# Antibody variants against a HicB family antitoxin

The target, a type II toxin-antitoxin system HicB family antitoxin from Ligilactobacillus (possibly one domain of it): MRKMTYLAVLNNSSNPDDVYTVTFPDVPGTVSEGKGIDQALKNGAEALGLMLYDMDDLPEASDIDEVREKNREAVVRLVAVDLEETCKAVREIG

The starting antibody Fv, with its heavy and light chains each numbered sequentially: VH: EVQLVESGGGLVQPGGSLRLSCAASGFTFSDMWMNWVRQAPGKGLEWVGEIRNKWNSYTTHYAESVKGRFTISRDDSKNSLYLQMNSLKTEDTAVYYCARQRAIIYLGTFYSRGFDPWGQGTTVTVSS VL: DIVMTQTPLSLSVTPGQPASISCKSSQSLQNRYGKTLLNWVLQKPGQSPQRLIYELSRRSSGVPDRFSGSGSGTDFTLKISRVEAEDVGVYYCMQTLELPTFGQGTKLEIK

Predicted starting complex, target first:
């Protein structure tokens, strides 16, 4: 069972209306976006799972207070991913 | 074990033709997109072209430098990839590699993961 | 076509020292899901090319952790934390966001 939780940072400051950009401080290169916080979190979880599902060594999660301090103007949320479910959904070619 | 083995290289005069083959084993060849890449003596790698799988209608794409002269084809029943080279020029002198496109499909989206493996290469020399 | 530009074209490194190779693309290599489709290919002397790194920073199976890829936007870097004799060869960056294109290659030698 490979259920993991990482902090997402959702930023709306440069986006139109209610579009949020989602990044993961502990998983660099994982970026997503969504209209509204709920859709942004769903899209973020999918991107996170796709980034992590085949890693042997998973990144360590940062402290939530540290991430909130560094991102005072952003929404910070915990995002869970089930890497076993991601593995089942991915079809590798080659 | 996954293998790609090129063959058919040789010496040919300018204006001539040559057909290269790439034999694949150890994977489901019919599912894969395949590529040809070449390397002129002492030079870097140059992508030549691709052929996609049956589900993508065997679509081909070519580098501008070879378009109209080279044709990529495949025979999935023989696990074989081909490169037909016509109207050869001295600039086509190179080692020719076949390579398997790595990729994933997730939620209906295709993601490239580069080329792995590459074959050992076959040498084409175009000279008078 | 996406143009890939490598610097330097040649490196000579003392064993045990770090090495760094730069690659710049003429446009972003990021797809809609945030994945950067930048690859590094190594060709050792007398051998065919082999995939070293894909998706910006992911090492192929069997590649030592002294190799790391990074970058953002259009600027990418391959680092070798401690160069070993077996690392000699030519390193190419390659984009696979669109029809593939390669950098010019960087030859790594031991001095």
């Amino acid at each position: 069972m490979r259920k993991m939780t990482y902090l997402a940072v959702l930023n709306n400051s440069s986006n139109p209306d209610d579009v949020y950009t989602v990044t993961f401080p502990d998983v660099p290169g994982t970026v997503s976006e969504g209209k509204g916080i709920d859709q942004a979190l769903k899209n973020g979880a999918e991107a996170l799972g796709l980034m992590l599902y085949d890693m042997d060594d998973l990144p360590e999660a940062s402290d939530i207070d540290e991430v909130r301090e560094k991102n005072r103007e952003a929404v910070v949320r915990l995002v869970a991913v089930d890497l076993e479910e991601t593995c089942k959904a991915v079809r590798e070619i080659g | 074990e996954v293998q790609l083995v090129e063959s058919g290289g040789g010496l040919v005069q300018p204006g001539g033709s040559l057909r290269l083959s790439c034999a694949a084993s150890g994977f489901t060849f019919s599912d894969m997109w395949m590529n040809w890449v070449r390397q002129a003596p002492g030079k870097g790698l140059e992508w030549v072209g691709e052929i996609r799988n049956k589900w993508n209608s065997y679509t081909t794409h070519y580098a501008e430098s070879v378009k109209g002269r080279f044709t990529i084809s495949r025979d999935d029943s023989k696990n074989s990839l081909y490169l037909q080279m016509n109207s050869l020029k001295t600039e086509d002198t190179a080692v020719y590699y076949c390579a398997r496109q790595r990729a994933i499909i997730y939620l209906g989206t295709f993601y490239s993961r580069g080329f792995d493996p590459w074959g050992q290469g076959t040498t084409v020399t175009v000279s008078s | 076509d996406i143009v890939m530009t490598q610097t330097p074209l040649s490196l000579s490194v003392t064993p045990g020292q770090p090495a760094s190779i730069s690659c710049k693309s003429s446009q972003s290599l990021q797809n809609r899901y945030g994945k950067t489709l930048l690859n590094w290919v190594l060709q050792k002397p007398g051998q065919s090319p082999q995939r070293l790194i894909y998706e910006l920073s992911r090492r192929s199976s069997g590649v030592p952790d002294r190799f790391s890829g990074s970058g953002s936007g259009t600027d990418f870097t391959l680092k070798i934390s401690r160069v070993e004799a077996e690392d000699v060869g030519v390193y190419y960056c390659m984009q696979t966001l669109e029809l593939p294109t390669f950098g010019q290659g960087t030859k790594l030698e031991i001095k």

None of these antibodies was made or assayed, so every structure and binding effect below is a prediction.

## 1. Heavy I105→E

Heavy I105, in CDR-H3, made a backbone-to-backbone hydrogen bond with target R91 and rested against target I93. With glutamate here, predicted binding was about the same, and the starting design remained the baseline.

The backbone bond, which needs no particular side chain, survived. The contact with target I93 disappeared, as did a hydrogen bond from light R58 to the backbone of target M51, apparently at little net cost.

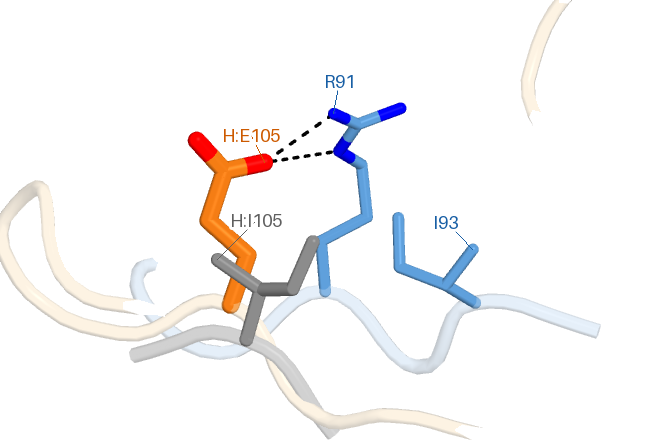
Heavy I105→E beside target R91 and I93, with the old side chain in gray, the new one in orange and target residues in blue. Only one of the repeated predictions is pictured each time, with dashes for its possible hydrogen bonds; the text counts only contacts that most of the models share.

## 2. Light Y54→K

Light Y54, a framework residue, had no consistent contact with the target. The lysine design was predicted to bind more tightly and became the baseline.

Lysine found no steady partner either, although heavy Y106 now leaned on target E46. A positive charge might suit the nearby acidic target D54, but no direct contact explained the gain.

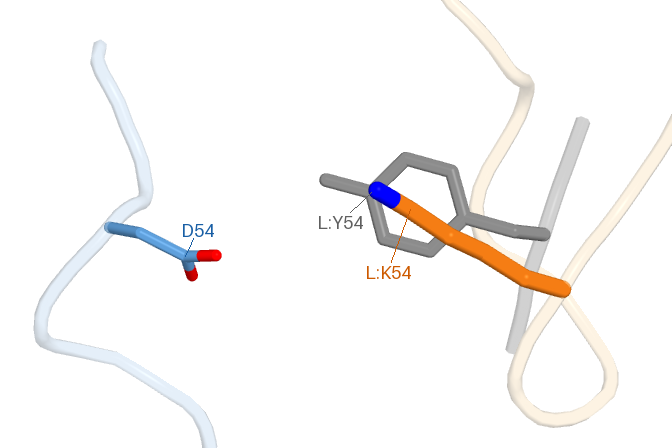
Light Y54→K, shown with target D54.

## 3. Light G34→S

In CDR-L1, light G34 shared a backbone hydrogen bond with target V31. Serine left predicted binding essentially unchanged and was not kept.

It touched target T30 and hydrogen-bonded to the backbone of target V31. Light R32 also gained a salt bridge to target E46, and light Y33 met target L50. Extra contacts alone evidently did not guarantee a better design.

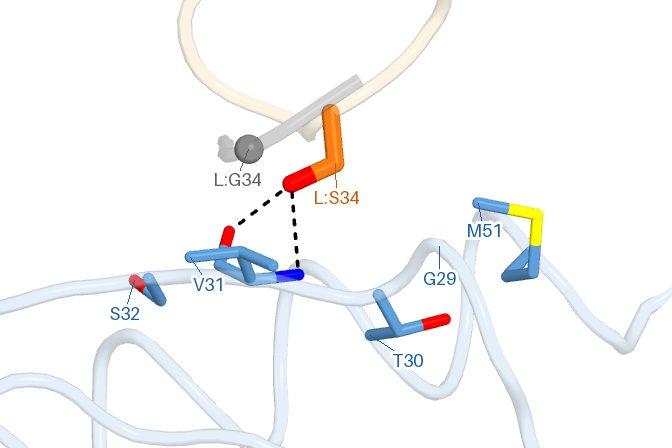
Light G34→S among target G29, T30, V31, S32 and M51.

## 4. Heavy Y106→W

Heavy Y106, in CDR-H3, nestled among target E46, L50, T86, A89 and V90 and hydrogen-bonded to the backbone of that glutamate. By the model, the tryptophan design was far less likely to bind, so tyrosine stayed.

The variant could not be placed reliably on the target, leaving its contacts unknown. Tryptophan is larger and lacks the hydroxyl, so it probably could not reproduce tyrosine's fit and hydrogen bond.

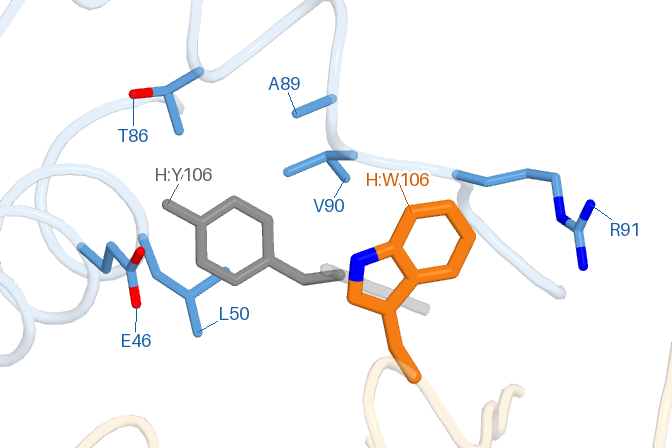
Heavy Y106→W, overlaid on the baseline pose with target E46, L50, T86, A89, V90 and R91.

## 5. Heavy L107→V

The next CDR-H3 residue, heavy L107, lay against target E46 in a helix. Predicted binding was much weaker with valine, and the baseline kept leucine.

Again there was no trustworthy pose to inspect. Valine is shorter and branches next to the backbone, so it may have fallen short of the helix or distorted the loop beside heavy Y106.

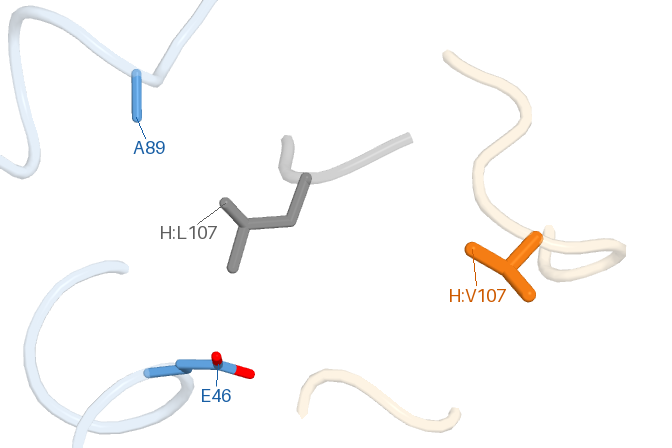
Heavy L107→V, overlaid on the baseline pose with target E46 and A89.

## 6. Heavy D31→G

Heavy D31, in CDR-H1, only grazed target I93. The glycine design was about as likely to bind, by the model, and the baseline stood.

Glycine grazed the same residue. Elsewhere, light Y33 gained contact with target L50, while light R58 lost its hydrogen bond to the backbone of target M51. The aspartate side chain seemed to contribute little.

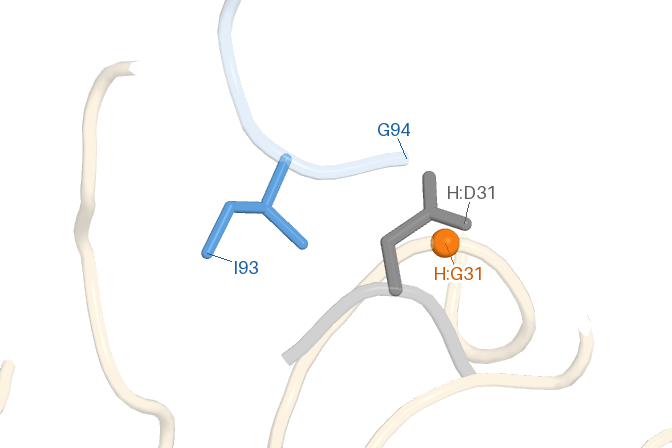
Heavy D31→G near target I93 and G94.

## 7. Heavy I105→E

In the baseline carrying light K54, heavy I105 touched target R91 and I93 and kept its backbone bond to that arginine. This time glutamate made predicted binding stronger, and it was carried forward.

Heavy E105 retained the backbone bond and added a salt bridge to target R91. Heavy F110 also settled against target I93, and light Y33 against target L50. The charge pair, absent in design 1, was a likely reason for the gain, suggesting that this change depended on its surroundings.

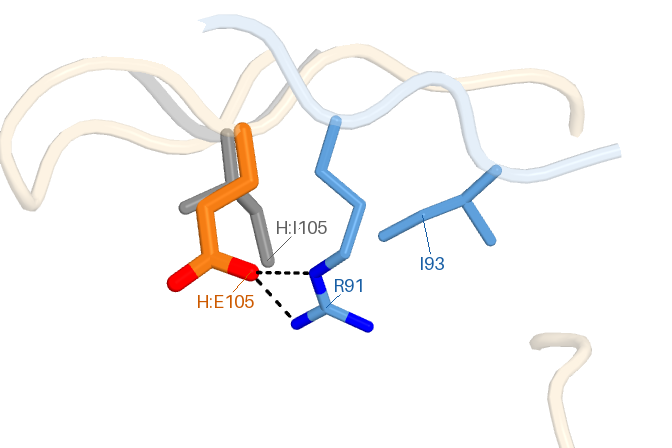
Heavy I105→E alongside target R91 and I93.

## 8. Light G34→S

Light G34 now just brushed target G29, V31 and M51. Serine made no appreciable difference to predicted binding, so glycine remained.

The serine contacted target T30 and V31 and hydrogen-bonded to the latter's backbone. Light R32 gained a salt bridge to target E46, but heavy Y106 stopped packing against that residue. These shifts may have offset each other.

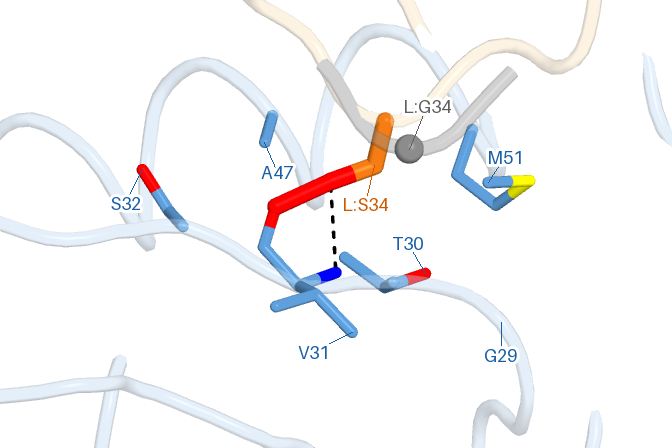
Light G34→S with target G29, T30, V31, S32, A47 and M51.

## 9. Light G34→L

The same glycine, in faint contact with target G29, V31 and M51, was next replaced by leucine. This design was predicted to bind more weakly and was set aside.

Leucine reached target E46 and A47, while heavy I104 met target L50 and light Q30 met target V31. However, heavy Y106 lost its hydrogen bond to the backbone of target E46, light Y33 left that residue, and heavy R100 left target G94. The added bulk probably pushed the interface into a less favorable arrangement.

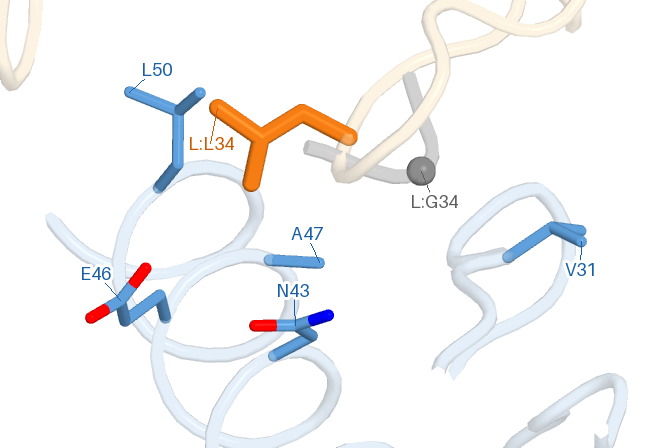
Light G34→L with target V31, N43, E46, A47 and L50, the baseline antibody overlaid on the new pose.

## 10. Heavy R100→N

Heavy R100, in CDR-H3, rested on target G94, the last residue of the sequence. Predicted binding held steady with asparagine, and the change was not adopted.

The shorter side chain scarcely reached target G94, and heavy M32 lost contact with target I93. Neither contact appeared essential.

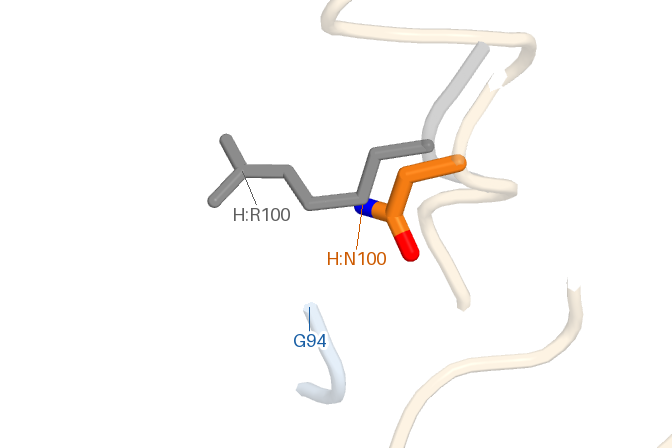
Heavy R100→N beside target G94.

## 11. Heavy E105→S

Heavy E105 held target R91 through both a backbone hydrogen bond and a salt bridge. By the model, serine made the antibody less likely to bind, and glutamate was retained.

Only the backbone bond remained, and no other contacts shifted. Since serine is short and uncharged, this comparison supported the idea that the salt bridge itself mattered.

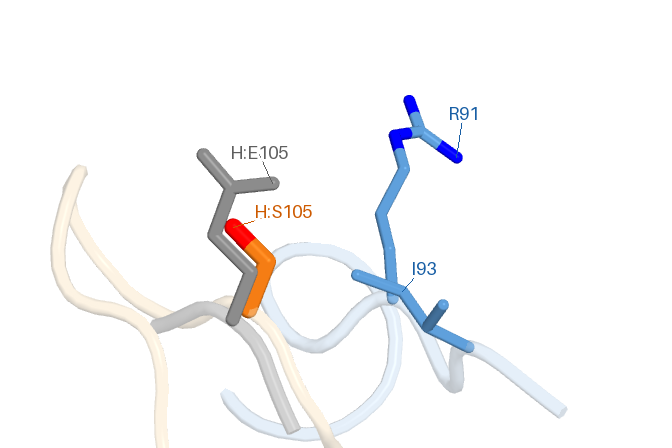
Heavy E105→S with target R91 and I93.

## 12. Light Q30→Y

Light Q30, in CDR-L1, made glancing contact with target G29 and V31. The tyrosine design was predicted to bind about as tightly, leaving the baseline as it was.

Tyrosine found no lasting partner, and light Y33 lost contact with target E46. An aromatic ring apparently offered nothing at this edge of the site.

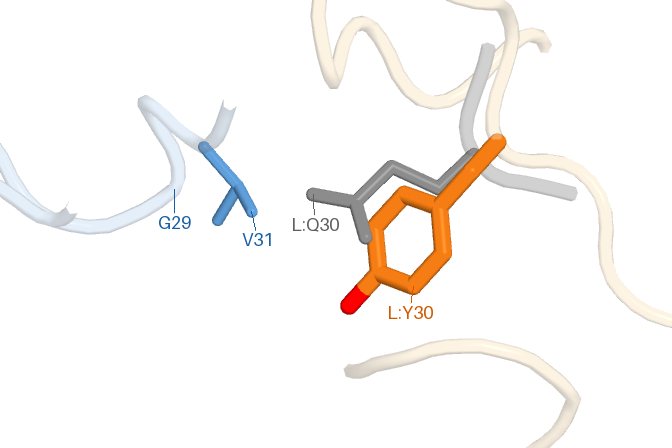
Light Q30→Y near target G29 and V31.

## 13. Light K35→R

Light K35, also in CDR-L1, lay along target L50 and M51 and hydrogen-bonded to the leucine's backbone. Predicted binding was weaker with arginine, so lysine stayed.

Arginine preserved the charge and the packing but lost the hydrogen bond. Its broad, flat tip probably suited this part of the helix less well than lysine's compact amine.

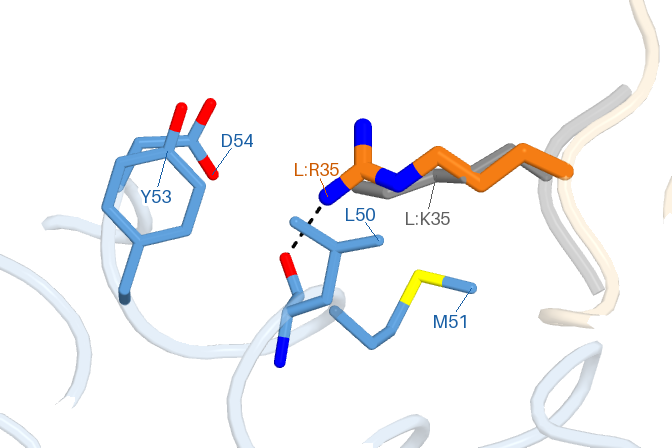
Light K35→R with target L50, M51, Y53 and D54.

## 14. Heavy Y111→I

Heavy Y111, in CDR-H3, pressed against target L50. With isoleucine, the design was more likely to bind, by the model, and it became the baseline.

Isoleucine touched the same leucine. Heavy R113 gained a hydrogen bond to target Y53, while heavy R100 lost contact with target G94. The smaller hydrophobic side chain may have let the loop settle so that heavy R113 could reach its partner.

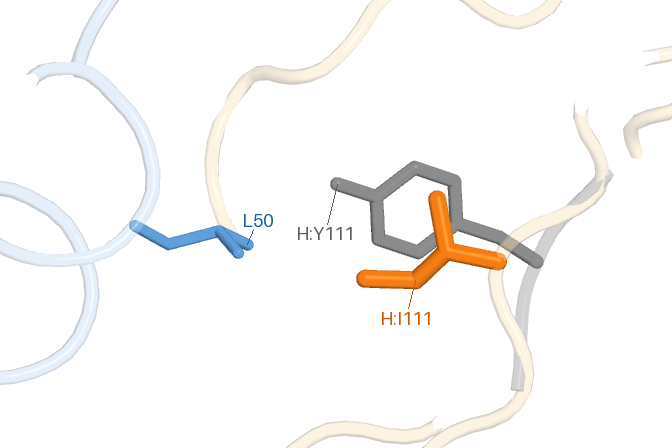
Heavy Y111→I beside target L50.

## 15. Light G34→S

With heavy I111 in place, light G34 still only skimmed target G29, V31 and M51. Here the serine design was predicted to bind more tightly, and the change was kept.

Serine again touched target T30 and hydrogen-bonded to the backbone of target V31, while heavy I111 lost contact with target L50. Serine had made those contacts in designs 3 and 8 without benefit, so they did not explain the result alone. The smaller residue at heavy 111 may have helped the interface accommodate it.

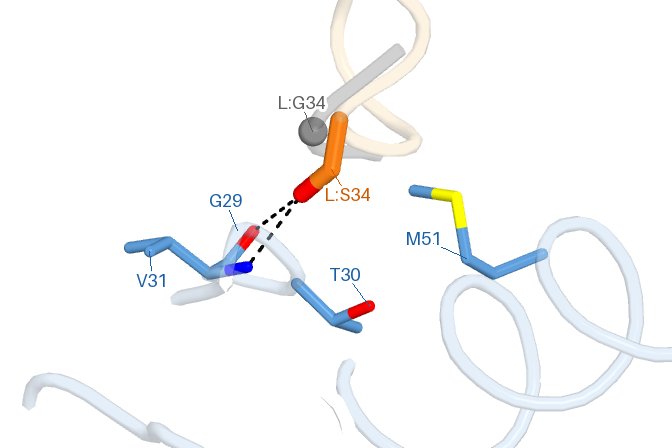
Light G34→S among target G29, T30, V31 and M51.

## The best design and what the target wants

Design 15 was the best overall, combining heavy I105→E + heavy Y111→I + light G34→S + light Y54→K. Its predicted binding was far stronger than that of the starting design, and its interface was modelled with confidence.

Its sequence: VH: EVQLVESGGGLVQPGGSLRLSCAASGFTFSDMWMNWVRQAPGKGLEWVGEIRNKWNSYTTHYAESVKGRFTISRDDSKNSLYLQMNSLKTEDTAVYYCARQRAIEYLGTFISRGFDPWGQGTTVTVSS VL: DIVMTQTPLSLSVTPGQPASISCKSSQSLQNRYSKTLLNWVLQKPGQSPQRLIKELSRRSSGVPDRFSGSGSGTDFTLKISRVEAEDVGVYYCMQTLELPTFGQGTKLEIK

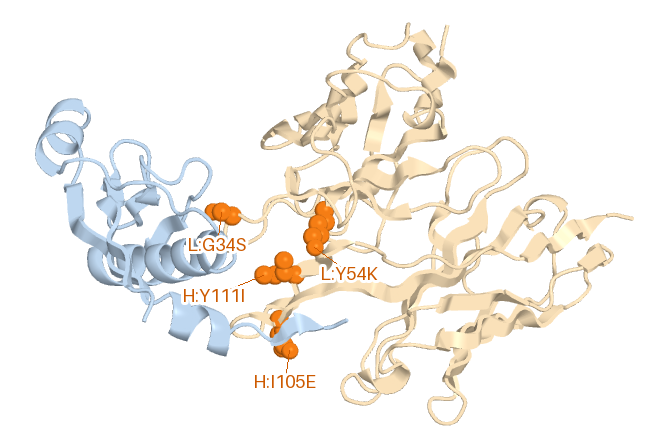
The whole final complex, with the target in pale blue, the antibody in pale orange and side chains that differ from the start as orange spheres.

The predictions favor a CDR-H3 that pairs with the target's R91–I93 strand through the backbones of heavy A103 and E105, with the glutamate also forming a salt bridge to target R91. They strongly favor keeping tyrosine at heavy 106, among the target's helical residues, and leucine at heavy 107, against target E46. Heavy M32 and F110 supply hydrophobic cover for target I93, while heavy R113 and light R58 supply positive charge for target D54, though none of these was varied.

On the light chain, the predictions favor lysine at 35, beside target L50 and M51, and at 54, where the effect seems indirect. They prefer isoleucine to tyrosine at heavy 111, and a small residue at light 34, with serine helping only once that isoleucine is present.

They argue against tryptophan at heavy 106, valine at heavy 107, serine at heavy 105, leucine at light 34 and arginine at light 35. The changes tried at the peripheral heavy 31, heavy 100 and light 30 made little predicted difference.